# Shaping an antibody Fv against a ComEA family protein

The target was a ComEA family DNA-binding protein from Anaerotignum sp.

Target sequence: MGTEITPEGLELRWSEDYKLFLPGTIDKININTADQETLESLPGVGEKLSTAIIKYREENGLFHSVDEIVNVSGIGIKKLNQMKEFIIVE

Starting Fv, numbered sequentially along each chain: VH: QVQLVESGGGVVKPGGSLRVSCVVSGFEFYYSNMHWVRQAPGKGLEWVSSIGIGGRPPNYAESVKGRFTISRDNAKNSLYLQMNSLRAEDTAVYYCARRDNEDDGHFAFDPWGQGTLVTVSS VL: QAVVTQPPSVSGAPGQRVIISCTGSGSNIDTFDDVHWYQQLPGTAPKLLIYGFDNRASGVPDRFSGSKSGTSASLAITGLQAEDEADYYCQSSGKNGRYVFGGGTKLTVL

Folding the sequences together gives this model.
């Protein structure tokens, strides 16, 4: 695995863990594993919606696709389109 | 231009089974949360069942739980309600309705189909 | 079990104003978050009239209006016309993915 220094002087490593943090990429949030604080970084998601997302996956099982987030109360098509590029399901 | 068309209603004996269907056009069915609402003759509206994207979660009114199964087929733009162990009190017009999932629509039922009549009698 | 209550009937003369109430009660009643109103003309499917307590659906005349007070919602109809004779239902979004309609109100125009 390789090592690369960022413009800010931070050391970056080429490993499975480090692939998610390469410069110029957007780290997507896994909606099946993210905690409430992380979910609240999504556009249009505050404490009420982050709680609803966690409640949904606890009651109904893990999301099968990013589109399924619209099944969460309070999340419609507009919010899906705002957050879609920032979320992933693994 | 948006249409919801129910079909499959008819007369069936108590204890029998029937499947009603709703075919939709004019909107993105895949992204829609879909509902069944029924109305017994001369009575009010009763919510029956709902289903979201991916067929999840199905929800049921207590009065039909265990007897009715909601499902969807996105390739056919179709919503289904399988009704088993039918009783006289299940006699009603069955409406399909979309829950509006535009965020500014506040998730009201809009639009509704014109309904299909299910009669359970001996 | 949450219950949504409407008067069974109201009446008014042409040109008058009527109010139809919708009141939430029963256990878990904090589900009175949004209330929607539907008009059902005789022999037809319900049609959305008011959503989110006080927003008129597209094409609904401004003589229909909605409001909220505590666990109650109201539909007001002014300038009554014969074609307003219909059944009116309120609907609350319930917790746990379930939905509750009021029992309906029959409006008679005298």
């Amino acid at each position: 695995m390789g090592t690369e220094i960022t413009p800010e002087g931070l050391e970056l490593r080429w490993s499975e863990d480090y692939k998610l943090f390469l410069p110029g990429t957007i780290d997507k949030i896994n909606i099946n594993t993210a905690d409430q604080e992380t979910l609240e970084s999504l556009p249009g998601v505050g404490e009420k919606l982050s709680t609803a997302i966690i409640k949904y996956r606890e009651e109904n099982g893990l999301f099968h696709s990013v589109d399924e987030i619209v099944n969460v109360s309070g999340i419609g098509i507009k919010k899906l389109n705002q957050m879609k590029e920032f979320i992933i399901v693994e | 231009q948006v249409q919801l068309v129910e079909s499959g209603g008819g007369v069936v004996k108590p204890g029998g089974s029937l499947r009603v269907s709703c075919v939709v056009s004019g909107f993105e069915f895949y992204y829609s949360n879909m509902h069944w609402v029924r109305q017994a003759p001369g009575k009010g509206l009763e919510w029956v069942s709902s289903i979201g994207i991916g067929g999840r979660p199905p929800n049921y009114a207590e009065s039909v739980k265990g007897r009715f199964t909601i499902s969807r087929d996105n390739a056919k733009n179709s919503l289904y309600l399988q009704m088993n162990s039918l009783r006289a009190e299940d006699t009603a017009v069955y409406y399909c309705a979309r829950r509006d999932n535009e965020d500014d629509g506040h998730f009201a039922f809009d639009p509704w189909g014109q309904g299909t009549l299910v009669t359970v009698s001996s | 079990q949450a219950v949504v209550t409407q008067p069974p009937s109201v009446s008014g003369a042409p040109g008058q104003r009527v109010i139809i109430s919708c009141t939430g009660s029963g256990s878990n009643i904090d589900t009175f978050d949004d209330v929607h109103w539907y008009q059902q003309l005789p022999g037809t499917a319900p049609k959305l009239l008011i959503y989110g307590f006080d927003n008129r659906a597209s094409g609904v005349p401004d003589r229909f209006s909605g409001s909220k007070s505590g666990t109650s919602a109201s539909l007001a109809i002014t300038g009554l016309q014969a074609e307003d004779e219909a059944d009116y239902y309120c609907q609350s979004s319930g917790k746990n993915g379930r939905y509750v309609f009021g029992g309906g109100t029959k409006l008679t125009v005298l």

Every structure, gain, loss and tie described here was estimated by computer, not measured.

## CDR-H1 and CDR-H3

The first step was VH Y30R, in CDR-H1, and predicted affinity was far lower. The tyrosine had rested against target D67 and hydrogen-bonded to it, whereas the mutant could not be placed reliably. Offering this acid a positive charge apparently did not replace the ring.

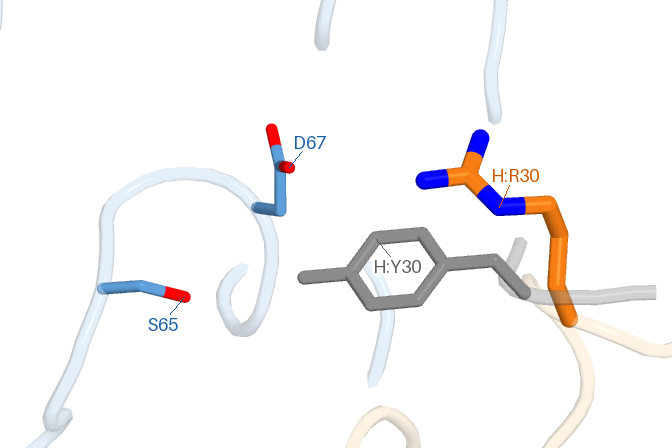
VH Y30R near target S65 and D67, with the old side chain gray, the new one orange and the target's residues blue. Dashes in these pictures mark polar contacts in a single prediction; the discussion ignores those that don't recur across predictions.

Next, VH Y31N in CDR-H1 was paired with VH D103K in CDR-H3, and the model rated the pair far less likely to bind. Y31 had touched target D67, I77 and L80, while D103 had formed a salt bridge with target K79. No dependable structure emerged. Lysine facing lysine was a plausible cost, but either mutation could have been responsible.

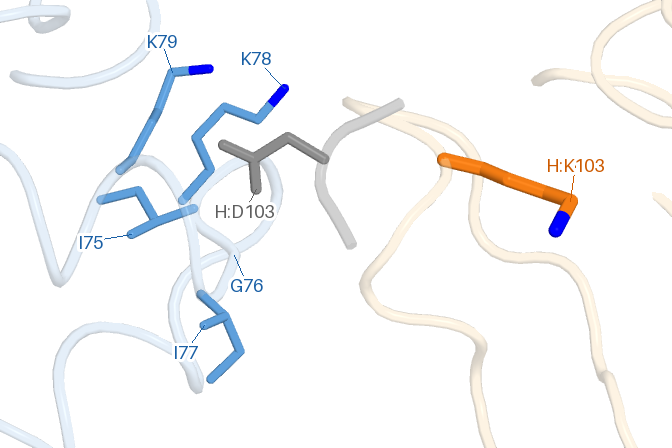
VH D103K, laid onto the earlier design's pose, beside target I75 through K79.

VH N101K, in CDR-H3, was inferior by the score. The asparagine had lain against target I77, and their backbones had shared a hydrogen bond. Lysine's position was uncertain, but a long, charged side chain may have suited that hydrophobic neighbour poorly.

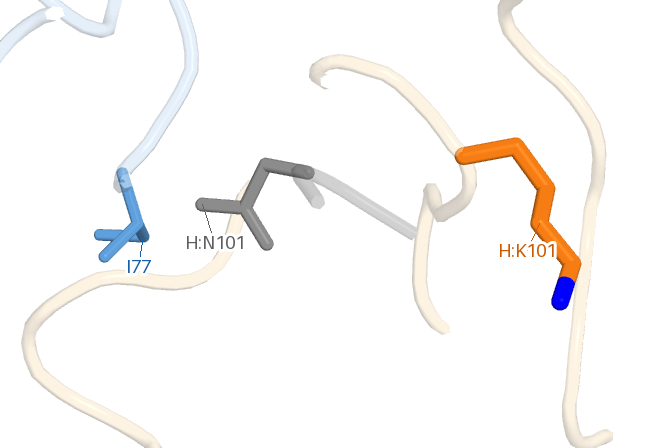
VH N101K, laid onto the earlier design's pose, beside target I77.

Back in CDR-H1, VH Y30L gave much lower predicted affinity. Leucine had neither the ring nor the hydroxyl that tyrosine had offered target D67, and the complex was left unresolved. Hydrophobic bulk alone seemed insufficient.

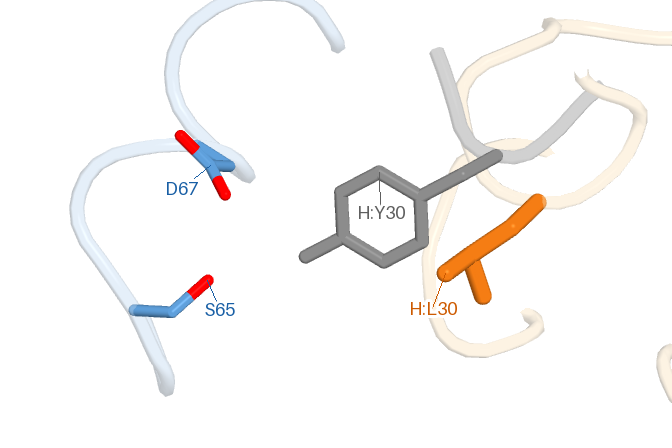
VH Y30L near target S65 and D67.

VH Y31I with VH N33Q, both in CDR-H1, left predicted affinity about the same. Isoleucine kept the contacts with target D67 and I77 but not L80, and VH Y30 stopped packing against D67. N33 had only grazed target V70 and N71, and glutamine found no lasting partner. Position 31 apparently did not need a ring, though the starting Fv remained the best design so far.

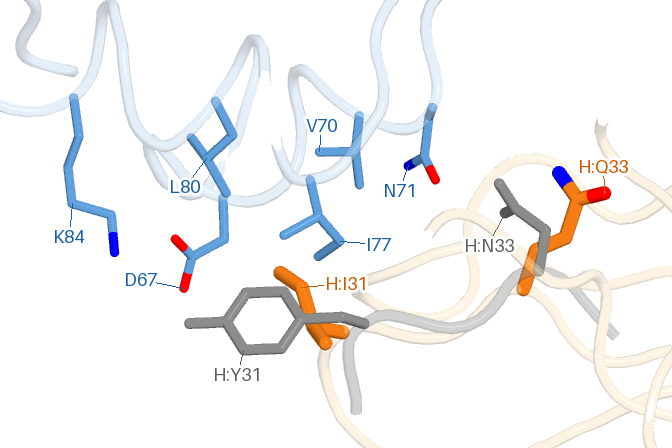
VH Y31I and N33Q among target D67, V70, N71, I77 and L80.

## CDR-H2 and CDR-H3

The next step combined VH R56N in CDR-H2 with VH D103N, making binding less likely, by the model. R56 had formed a salt bridge with target E68 and hydrogen bonds to target H64 and the backbone of N60, G61 and L62. D103 had paired with target K79. The new contacts were unclear, but neutral amides could make neither salt bridge, which may explain the loss.

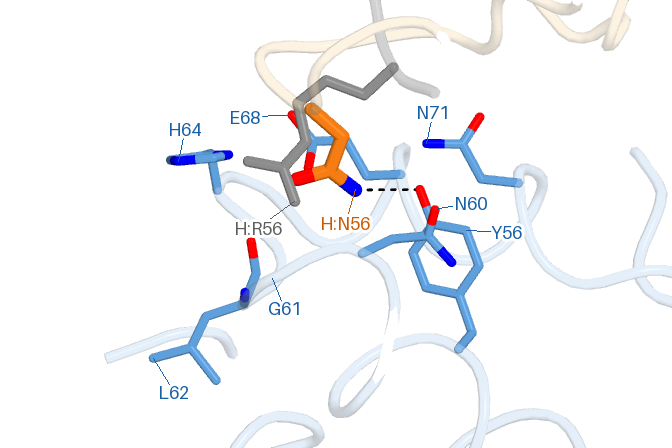
VH R56N near target N60, G61, L62, H64 and E68.

VH G52R, in CDR-H2, was roughly level by the score and was not kept. Where glycine had brushed target N71, arginine leaned on it and hydrogen-bonded to target N60. Its neighbours traded contacts: VH N33 gained a hydrogen bond to target N71, while VH R56 gained one to target Y56 and lost those to H64 and N71. The changes may have cancelled out.

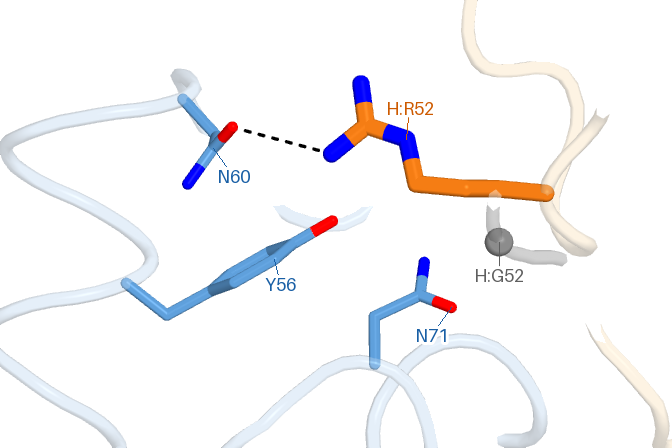
VH G52R beside target Y56, N60 and N71.

With VH F107S, in CDR-H3, predicted affinity was essentially unchanged, so phenylalanine stayed. Its ring had covered target G74, whereas serine merely skimmed target S73. VH D103 also lost its contacts with target G76 and its hydrogen bond to the K79 backbone, but kept the salt bridge. That hinted that the charge pairing mattered more than those particular bonds.

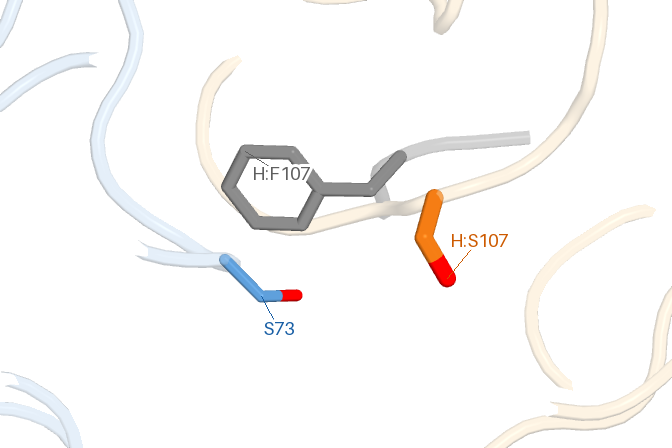
VH F107S near target S73, with the old binder laid onto the new pose.

## The surfaces around target I77 and Y56

VH Y31L came together with VH P57L, in CDR-H2, and predicted affinity was higher. L31 kept target D67 and I77 but let go of L80. L57 held proline's contacts with target Y56 and N60 and also reached N71, against which VH I53 now packed too. VH R56 gave up target H64 and a backbone hydrogen bond to N71. Closer packing around N71 may have helped, though neither mutation was tested alone. Both were carried forward in the best design so far.

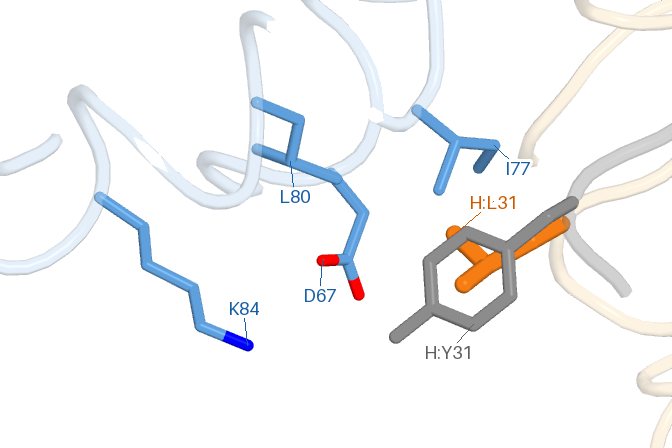
VH Y31L beside target D67, I77, L80 and K84.

On that background, VH R56E with VH L57V was far inferior by the score, and no trustworthy arrangement was found. Glutamate put a negative charge where arginine had paired with target E68, and valine shortened the side chain that had spanned target Y56, N60 and N71. Repulsion, lost reach or both could have been at work.

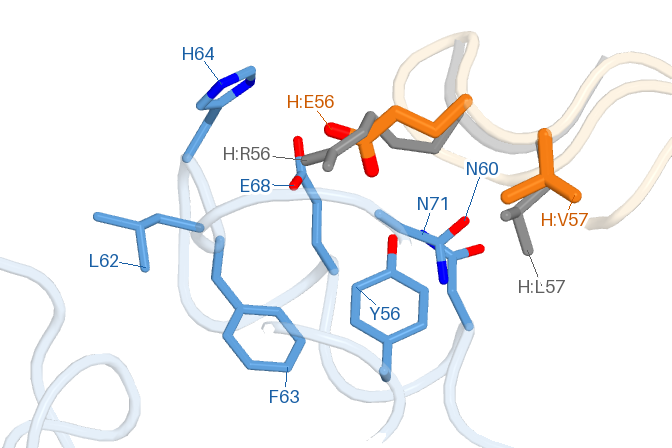
VH R56E and L57V, laid onto the earlier design's pose, near target Y56, N60, E68 and N71.

VH L57F alone was much less likely to bind, by the model. Leucine had fitted against target Y56, N60 and N71, while phenylalanine's placement stayed in doubt. A rigid ring was perhaps too large for that space.

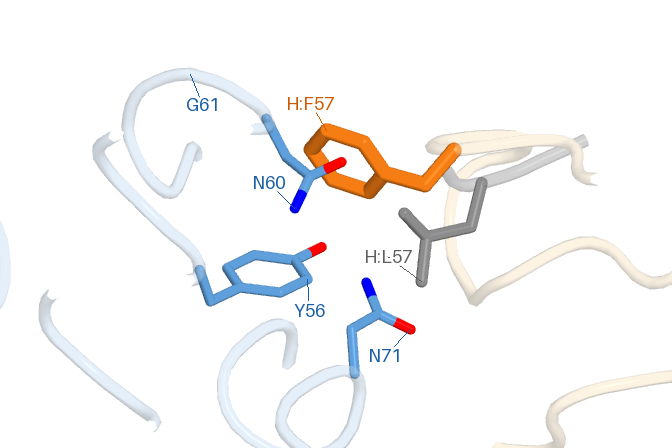
VH L57F beside target Y56, N60, G61 and N71.

## The patch around target K79

VH Y30F with VH D103V lowered predicted affinity sharply. By then Y30 only brushed target D67, but D103 bonded to the backbone of target K78 and K79 as well as making its salt bridge. Valine's side chain could do neither, which made it the likelier culprit, although the mutations were not separated and the modelled complex was unreliable.

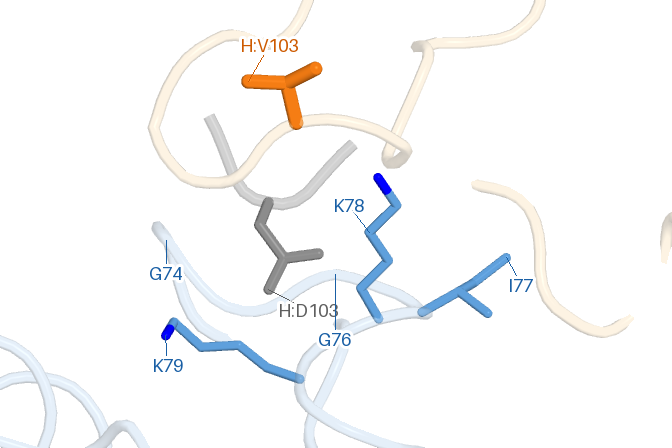
VH D103V near target G76, K78 and K79.

VH R56H with VH D103R was also far inferior by the score, and gave no clear binding geometry. Histidine, shorter and mostly neutral, was unlikely to reproduce arginine's links to target N60, L62 and E68. Arginine at 103, meanwhile, would have brought positive charge toward target K78 and K79.

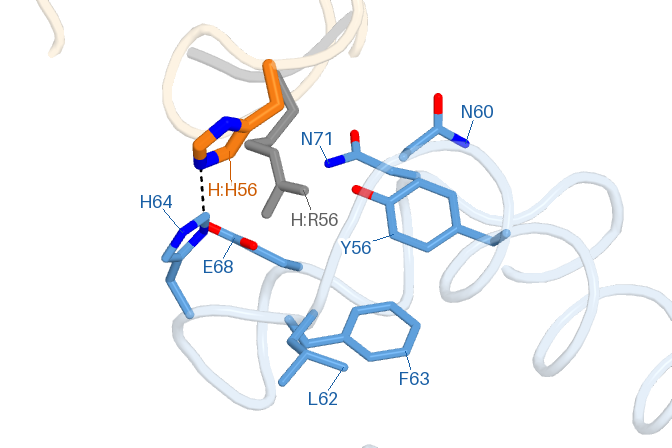
VH R56H near target N60, L62, H64 and E68.

Then VH D103Y was joined by VL K95I, in CDR-L3, and the model found binding far less likely. The variant could not be positioned with confidence. VL K95 had made no stable contact with the target, so suspicion fell on removing the acid beside target K79, though an indirect VL effect remained possible.

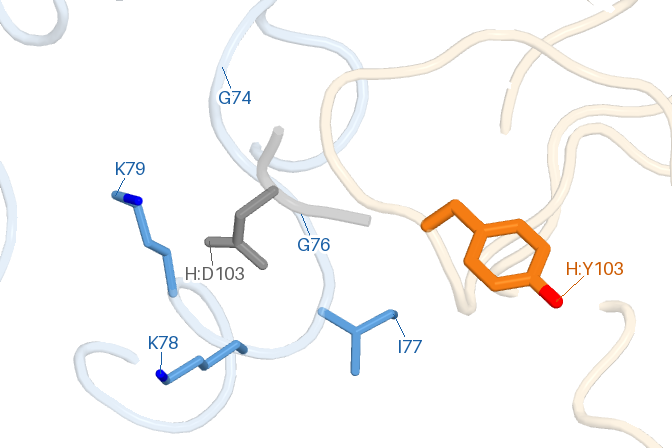
VH D103Y, laid onto the earlier design's pose, near target G76, K78 and K79.

## CDR-H2 against target E68 and N71

VH G52Y gave far lower predicted affinity. Tyrosine pressed on target N71, which glycine had hardly reached, but VH I53 and L57 both lost their packing there, and VH R56 settled against target H64. The ring may have crowded out better contacts. Size alone seemed an incomplete explanation, since arginine had been tolerated here, albeit before VH L57 arrived.

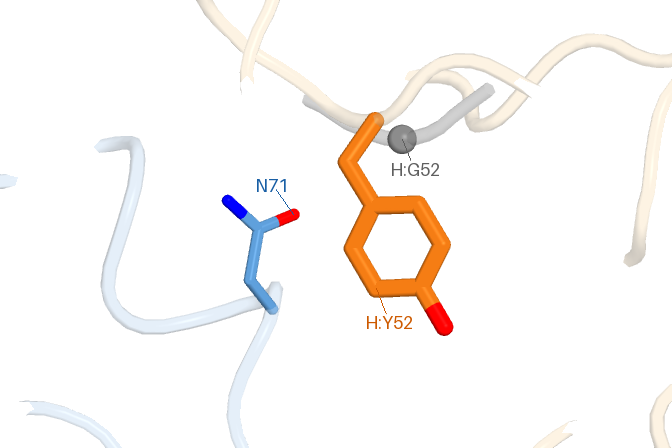
VH G52Y beside target N71.

VH I53V was far superior by the score and became the best design so far. Like isoleucine, valine sat against target D67, E68 and V70 and made a backbone hydrogen bond to N71, but it no longer packed against N71. A smaller side chain may have eased a tight fit, though the contacts did not explain so large a gain.

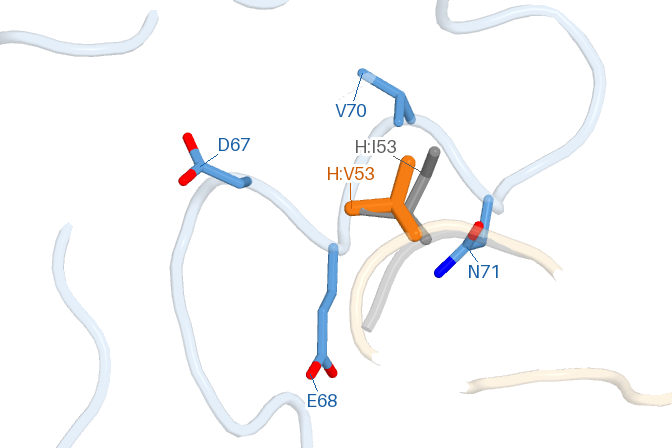
VH I53V among target D67, E68, V70 and N71.

VH G54E made binding less likely, by the model. Glycine had scarcely touched target E68; glutamate lay against it and hydrogen-bonded to target S65, and VH R56 regained its bond to target H64. However, VH V53 lost its packing on target D67 and E68, as did VH Y30 on D67. An acid beside this acidic stretch probably cost more than the new bonds returned.

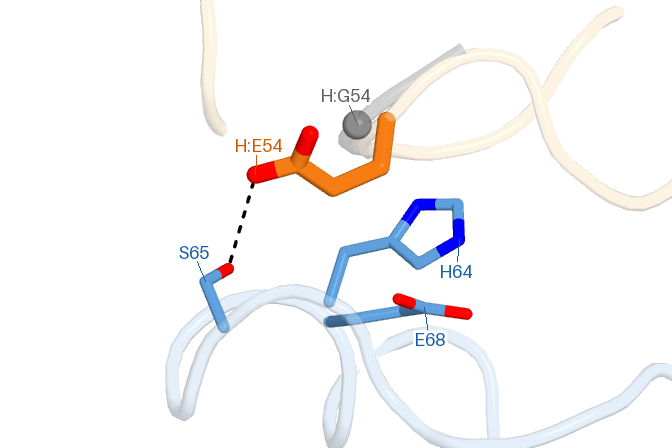
VH G54E near target H64, S65 and E68.

## The interface as a whole

The best design overall carried VH Y31L, I53V and P57L. Its predicted affinity was far higher than that of the starting Fv, and its interface was modelled with confidence.

Final sequence: VH: QVQLVESGGGVVKPGGSLRVSCVVSGFEFYLSNMHWVRQAPGKGLEWVSSIGVGGRLPNYAESVKGRFTISRDNAKNSLYLQMNSLRAEDTAVYYCARRDNEDDGHFAFDPWGQGTLVTVSS VL: QAVVTQPPSVSGAPGQRVIISCTGSGSNIDTFDDVHWYQQLPGTAPKLLIYGFDNRASGVPDRFSGSKSGTSASLAITGLQAEDEADYYCQSSGKNGRYVFGGGTKLTVL

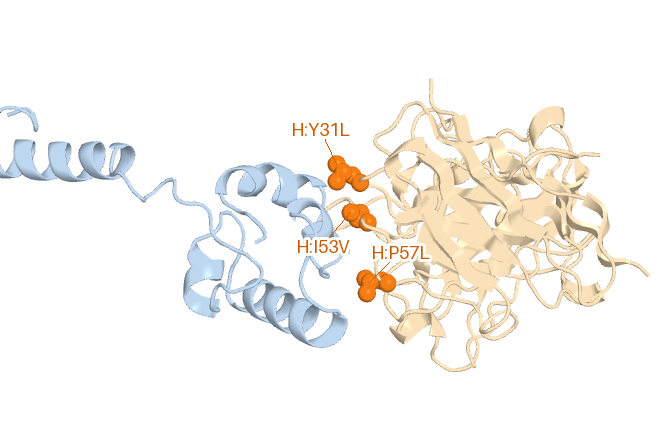
The final complex, with the target pale blue, the binder pale orange and the side chains of VH Y31L, I53V and P57L as orange spheres.

The predictions favored two charged anchors: arginine at VH 56, facing target E68 and the backbone of N60 to L62, and aspartate at VH 103, facing target G76, K78 and K79. Every variant that replaced either fared worse, although each carried two mutations.

Around those anchors, they favored modest aliphatic side chains. The clearest case was valine at VH 53, against target D67, E68 and V70. Leucines at VH 31, by target D67 and I77, and VH 57, by target Y56 and N71, helped as a pair. Tyrosine at VH 30 and asparagine at VH 101 were best retained, while the ring at VH 107 seemed dispensable.

The changes to avoid, by the model, were neutralizing or reversing the anchors, placing an aromatic ring at VH 52 or 57, and adding an acid at VH 54. A new contact counted for little when it came at the expense of packing along the target's helical stretch from D67 to N71.